Researcher: The target is a PadR family transcriptional regulator from Sporichthya, possibly just one domain of it.

Target sequence: MGHAVRMELQVHARVVLGVLCVEGPAHGFALARKLSPEAELGRAWSVSRPQVYRAIEQLAEAGFARAGEVESGSRGPGRTPFQITAAGTRTAREWFDQPVDHLRDARSELLIKLMLRDRMGLPRSPFIDQQYQVFVDLTDALVKRSDADPADLVAMWRAEMARGVLAAIGRLRSG

Starting design, a 68-residue minibinder: MDIFDLLSPEQGFYFVVDLAEPELAAELKKEYKAMKAAGASDDELKALFKKYRDAANKEYDEKNGNNQ

Computed backbone of the complex, before any changes:
Amino acid sequence: MGHAVRMELQVHARVVLGVLCVEGPAHGFALARKLSPEAELGRAWSVSRPQVYRAIEQLAEAGFARAGEVESGSRGPGRTPFQITAAGTRTAREWFDQPVDHLRDARSELLIKLMLRDRMGLPRSPFIDQQYQVFVDLTDALVKRSDADPADLVAMWRAEMARGVLAAIGRLRSG
Amino acid sequence: MDIFDLLSPEQGFYFVVDLAEPELAAELKKEYKAMKAAGASDDELKALFKKYRDAANKEYDEKNGNNQ
Repeated sequence: MGHAVRMELQVHARVVLGVLCVEGPAHGFALARKLSPEAELGRAWSVSRPQVYRAIEQLAEAGFARAGEVESGSRGPGRTPFQITAAGTRTAREWFDQPVDHLRDARSELLIKLMLRDRMGLPRSPFIDQQYQVFVDLTDALVKRSDADPADLVAMWRAEMARGVLAAIGRLRSG
Repeated sequence: MDIFDLLSPEQGFYFVVDLAEPELAAELKKEYKAMKAAGASDDELKALFKKYRDAANKEYDEKNGNNQ
């Protein structure tokens, strides 16, 4: 299936690809600043400086990003910028439309994906409706497991977290 | 394949300079200039960049990965 091949990127590489798609060309230092804990995107999910650089390597090797001419900017040493390719843009747009499959990704990959989608002006539907349905199904499964084994604290904890995520997504669907 | 196979020597140099802390970046700059002056091949320069990329990652992990 062609879909499995296009989603081989590690999650940090998908995030960096999304940033390049939305924000335009950037060097690794600028990308790392945008994804630091103090920055708006990094508040959702911070990516360490080495992880950003590894993501750039993966994107370049996959043909989704390429280096530009070294820039000496007015205020600093020369820097190697990276820009998204046509293949990278197609991959980023697919990523923007792909629901996350796991609850653990809701506060990280999903949240930052939603922020980037907003910055691109992408409409919330149908993506948000698809994402809601995936998590309805997950929540139902967790509730059934919790009901079947009241001693399973993990299942109960995850069911309650899933309900919270559904409520947040529900607000995005109505607003 | 390594990213340095996709970059010119100048692009690779600045990629690693940006990644490294100032002290390690200064060491790279000195060695790079010496190797360029000696007529080093692109493959020799790529090996230099791989060495310093790995050192920069190790230095970062030692400063920030010790929370475990």

How does the binder sit?

Modeller: The structures are computed, and every effect on binding is a judgement from prediction rather than a measurement. The binder's first helix lays F15, D18 and L19 against the target's Y53, while its Q11 and Y14 reach the target's loop between G68 and T80. Near the binder's N-terminus, I3, L6 and L7 cover a patch around the target's A60 and F82. From the binder's third helix, R53 forms a salt bridge with the target's E57, and Y60 rests on the target's S48 and P50.

Researcher: What does Y14→Q do in the binder's first helix?

Modeller: Predicted binding is improved. The tyrosine lies against the target's V70, G78 and R79, whereas glutamine touches P77. Other contacts shift too, with the binder's D18 gaining the target's F29 and its E10 leaving V70. A smaller, flexible side chain may let the helix settle better against the loop. This design becomes the parent, the base for further changes.

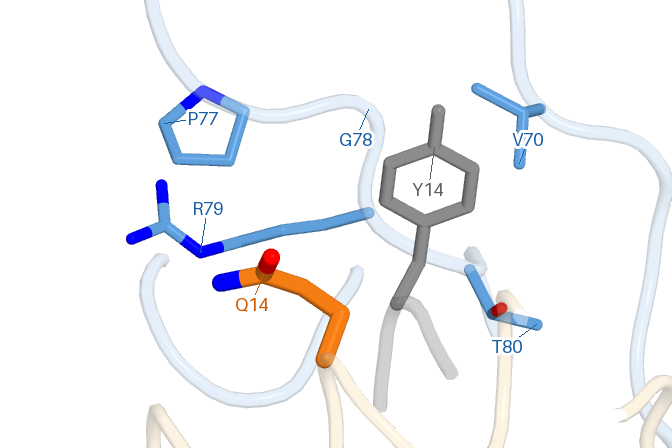
Y14→Q beside the target's V70 and P77 to T80, with the old side chain gray, the new one orange and target residues blue. Only one of the repeated predictions is pictured each time, with dashes for its possible hydrogen bonds; the text counts only contacts that most of the models share.

Researcher: And N57→Y, in the third helix?

Modeller: The modelled interface improves. Asparagine reaches only the target's R54. Tyrosine packs against the target's P50, R54 and E57, and hydrogen bonds to E57 and the backbone of R54. A ring with a polar tip plausibly suits this site because it can both cover surface and meet polar partners. The change is carried forward.

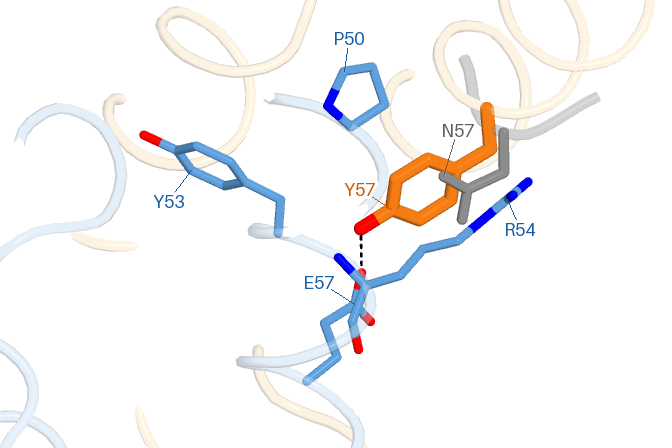
N57→Y with the target's P50, Y53, R54 and E57.

Researcher: What about D61→S, further along that helix?

Modeller: Predicted binding is unchanged. The aspartate forms a salt bridge with the target's R54, and serine has no lasting contact. That charge pair seems dispensable, perhaps because water competes well for it. The parent keeps D61.

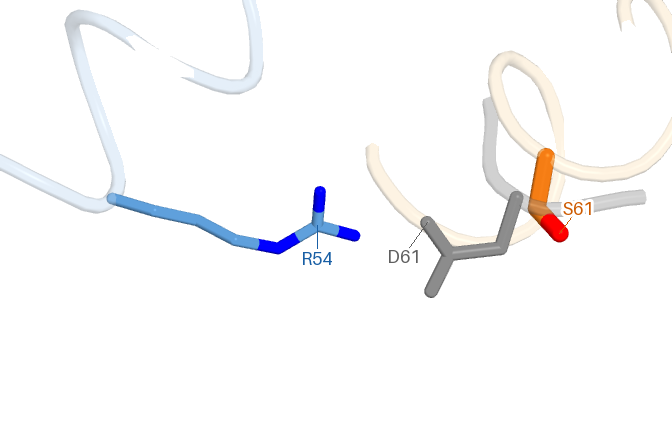
D61→S with the target's R54.

Researcher: How does its neighbour Y60→H fare?

Modeller: It comes out level in the prediction. Tyrosine rests on the target's S48 and P50 and hydrogen bonds to S48, while histidine retains only the P50 contact. A smaller ring on the proline appears sufficient, but with no gain, Y60 stays.

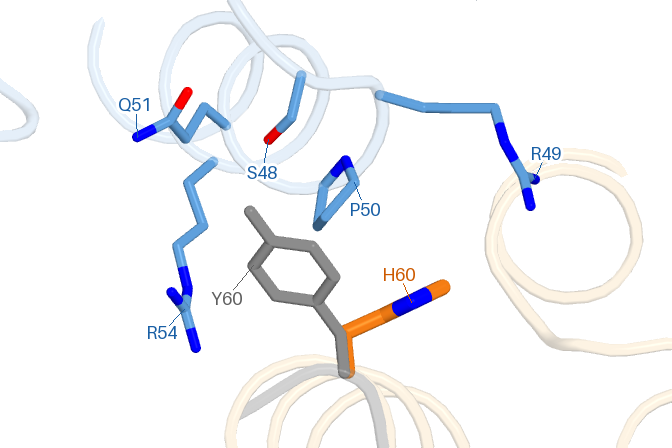
Y60→H with the target's S48 to Q51 and R54.

Researcher: Back in the first helix, what happens with Q14→R?

Modeller: The modelled interface is no better or worse. In the current parent, glutamine only grazes the target's P77 and G78. Arginine puts a positive charge near the target's R79 without an evident penalty, possibly because both long side chains have room to move. Q14 remains.

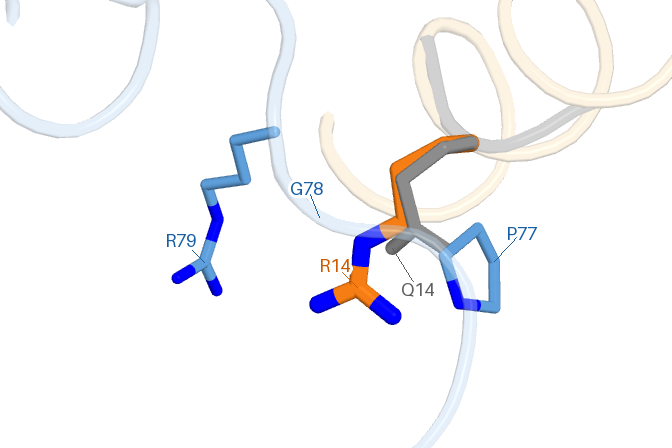
Q14→R near the target's P77, G78 and R79.

Researcher: And R53→Q in the binder's third helix?

Modeller: That is predicted to weaken binding. The salt bridge to the target's E57 becomes a neutral hydrogen bond. The binder's F15 and Y57 also stop packing on that glutamate, and Y57 loses the target's P50. I infer that arginine supplies a useful charge and helps organise the nearby rings. The parent keeps it.

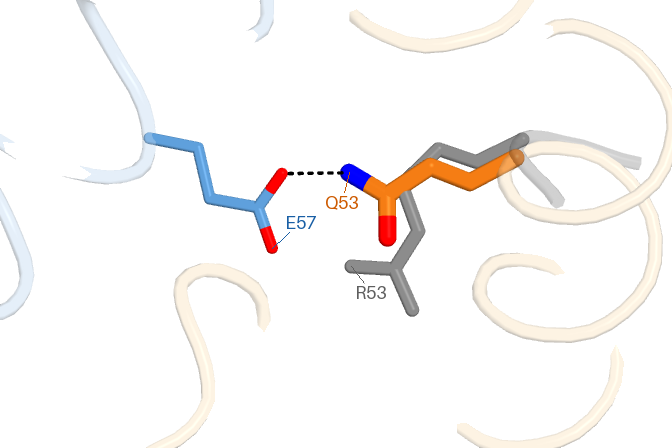
R53→Q with the target's E57.

Researcher: What does Q14→H give?

Modeller: Predicted binding holds steady. Where glutamine hardly meets the target's loop, histidine packs on V70 and G78 and hydrogen bonds to the G78 backbone. The binder's E10 and Q11 gain contacts as well. None of this brings an advantage, so contact alone does not explain how this position behaves. The parent is unaltered.

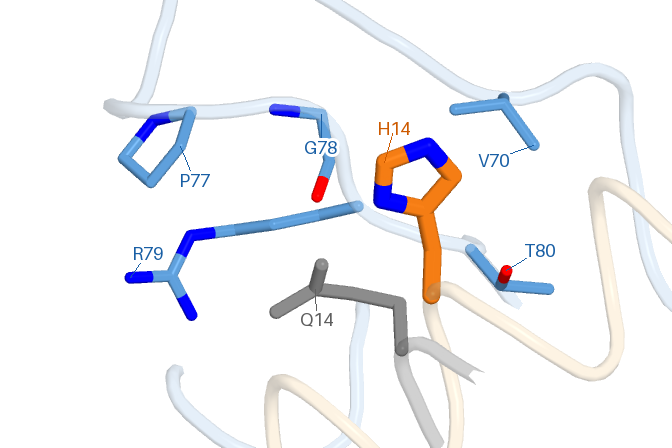
Q14→H beside the target's V70 and P77 to T80.

Researcher: How about F15→W, one position along?

Modeller: This step comes out ahead in the prediction. Phenylalanine packs on the target's Y53, E57 and F82. Tryptophan keeps those, reaches I56 and hydrogen bonds to E57, although the binder's L7 loses F82. The indole offers a ring NH that phenylalanine lacks, which may suit a hydrophobic patch bordered by an acid. W15 joins the parent.

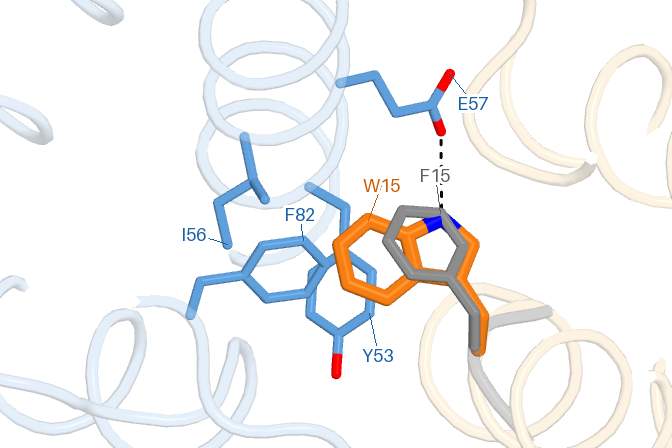
F15→W among the target's Y53, I56, E57 and F82.

Researcher: What of N67→Y, in the binder's C-terminal tail?

Modeller: It makes no difference to predicted binding. Asparagine just brushes the target's Q51, and tyrosine finds no stable partner. A large ring probably offers little on a tail with nothing to hold it against the target. It is not adopted.

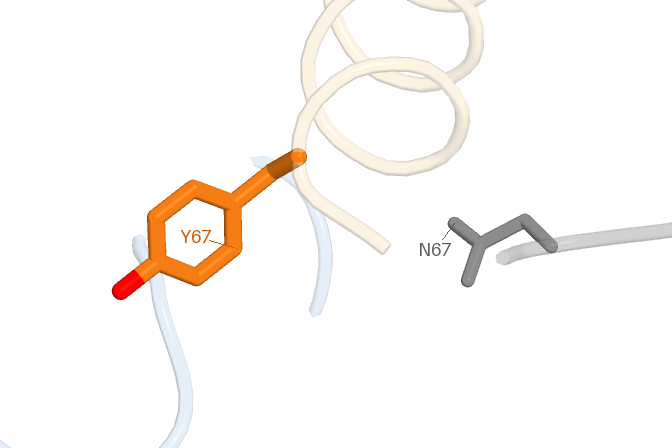
N67→Y, with the old binder laid onto the new pose and no target residue close enough to draw.

Researcher: And the binder's R53→W?

Modeller: The modelled interface deteriorates sharply. Tryptophan gives up the salt bridge to the target's E57 and leans on the target's Y53 instead. The binder's L19 loses its contact with that tyrosine, and its Y57 loses the hydrogen bond to the target's R54 backbone. As with glutamine, the positive charge is gone, and here the added bulk probably disturbs the neighbours further. R53 stays.

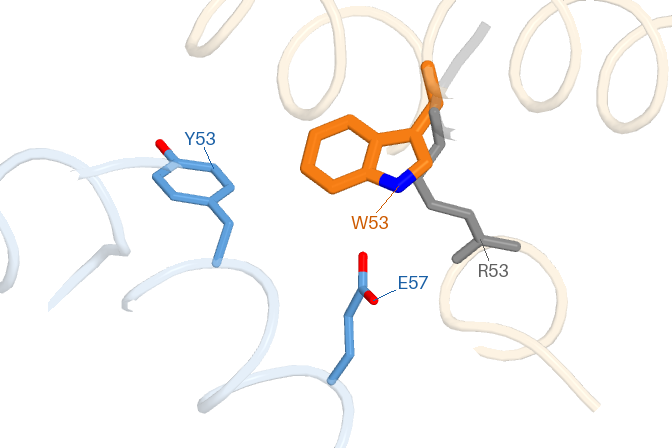
R53→W with the target's Y53 and E57.

Researcher: What does the charge reversal E27→K do in the second helix?

Modeller: The prediction is essentially the same. Neither side chain makes a sustained contact with the target, which probably explains the indifference to charge. The binder's Q11 loses its hydrogen bond to the target's G68 backbone, with no apparent cost. The parent retains E27.

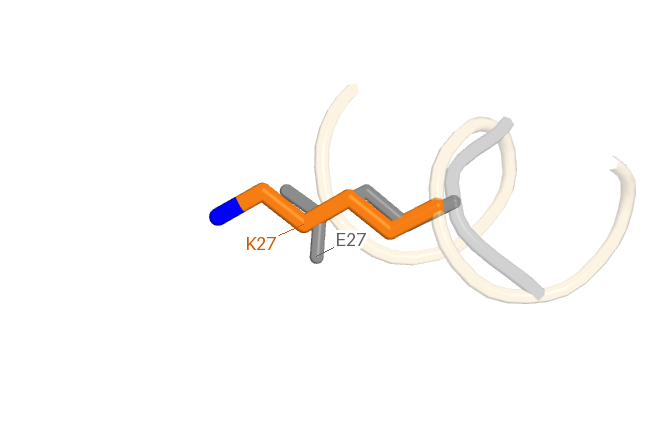
E27→K, with no target residue near enough to draw.

Researcher: What happens with W15→H?

Modeller: Predicted binding is unchanged. Histidine lets go of the target's I56 and F82 but still packs on Y53 and E57 and hydrogen bonds to E57. Histidine and tryptophan share a ring NH, so that bond may matter more than size in explaining the gain over phenylalanine. W15 is kept.

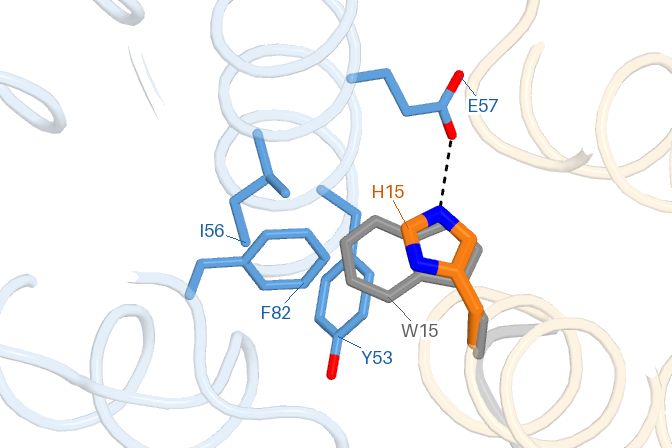
W15→H among the target's Y53, I56, E57 and F82.

Researcher: And D18→Y, a turn further along the first helix?

Modeller: It falls behind in the prediction. Aspartate forms a salt bridge with the target's R79, hydrogen bonds to Y53 and touches F29, while its backbone bonds to R49. Tyrosine still packs on Y53 and R79 and adds contact with P77, including a backbone hydrogen bond, but loses the original polar network. The site seems to prefer an acid to a large neutral ring, and D18 stays.

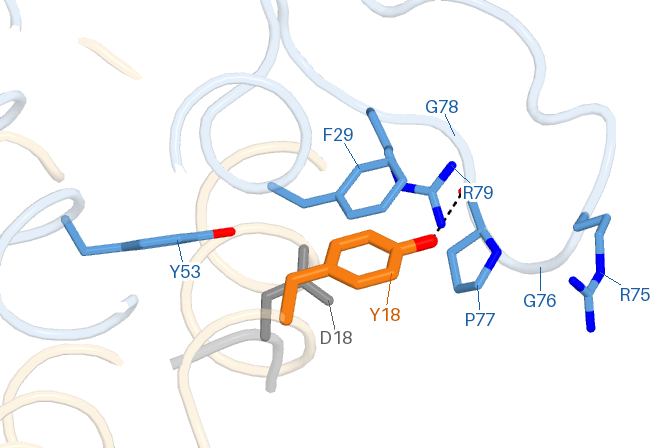
D18→Y with the target's F29, Y53 and R75 to R79.

Researcher: How does the binder's Y60→R turn out?

Modeller: Predicted binding is reduced. Arginine keeps contact with the target's P50 but loses S48 and Q51, and it brings a positive charge close to the target's R49. Since histidine gives up the S48 bond without penalty, repulsion or the missing ring is the likelier cause. The change is dropped.

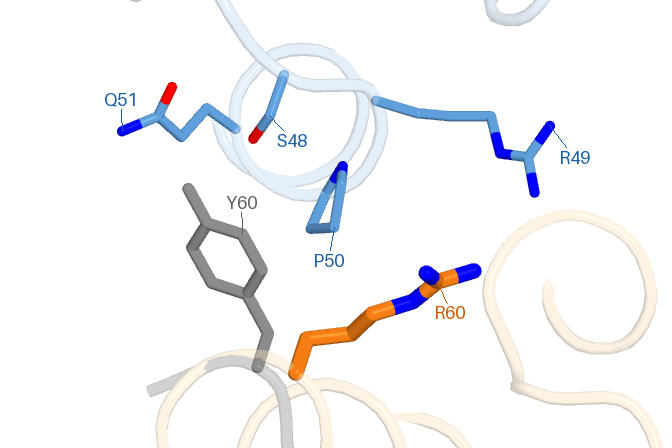
Y60→R with the target's S48, R49, P50 and Q51.

Researcher: What about M1→K, at the binder's N-terminus?

Modeller: The modelled interface stays on a par with the parent. Methionine skims the target's A60 and E61, and lysine only skims E61. Despite the opposite charges, no salt bridge appears, perhaps because the chain end is mobile. M1 remains.

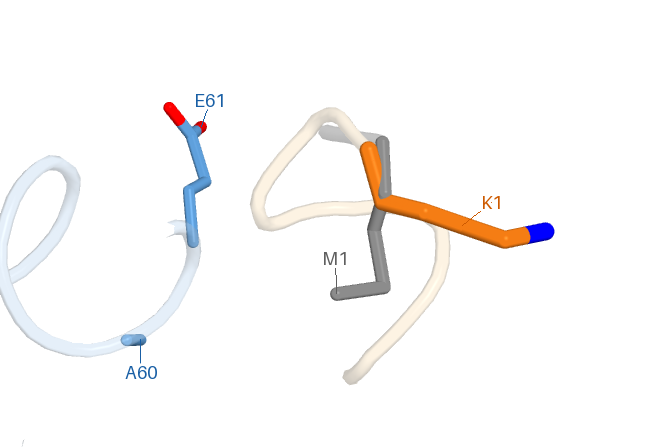
M1→K near the target's A60 and E61.

Researcher: And D18→E?

Modeller: This neither strengthens nor weakens predicted binding. Glutamate loses the target's F29 but preserves the R79 salt bridge and the hydrogen bonds to Y53 and R49. Set beside the tyrosine result, this suggests that the acidic group matters more than the exact length. The parent keeps aspartate.

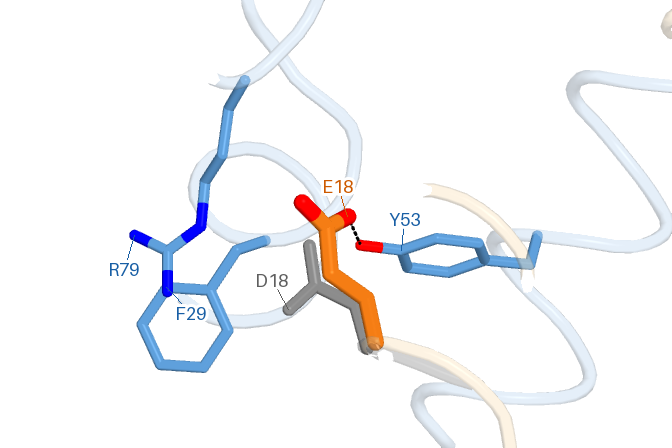
D18→E with the target's F29, Y53 and R79.

Researcher: Which design is best overall?

Modeller: The one combining Y14→Q, N57→Y and F15→W. It comes out far ahead of the start in the prediction, and its interface is modelled with confidence, though whether it really binds is unknown.

Final sequence: MDIFDLLSPEQGFQWVVDLAEPELAAELKKEYKAMKAAGASDDELKALFKKYRDAAYKEYDEKNGNNQ

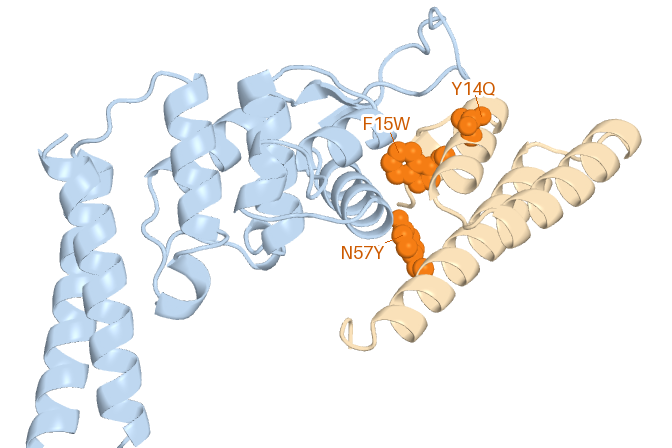
The whole final complex, with the target pale blue, the binder pale orange and the side chains that differ from the start as orange spheres.

Researcher: So what does this target want from a binder?

Modeller: The predictions favor surrounding the target's E57 with complementary groups: arginine at binder position 53, tyrosine at 57, and a ring that can donate a hydrogen bond at 15, either tryptophan or histidine. They also favor an acid at binder position 18, facing the target's Y53 and R79, and a ring such as tyrosine or histidine at 60, over the target's P50.

Binder position 14 does better with glutamine than tyrosine and also accepts histidine or arginine. The changes at binder positions 1, 27, 61 and 67 matter little. The binder's I3, L6, L7, Q11 and L19 touch the target too, but no step tests their preferences.

The things to avoid, on these predictions, are replacing the binder's R53 with a neutral residue, especially a bulky one, trading the acid at 18 for a large ring, and placing arginine at 60 beside the target's R49.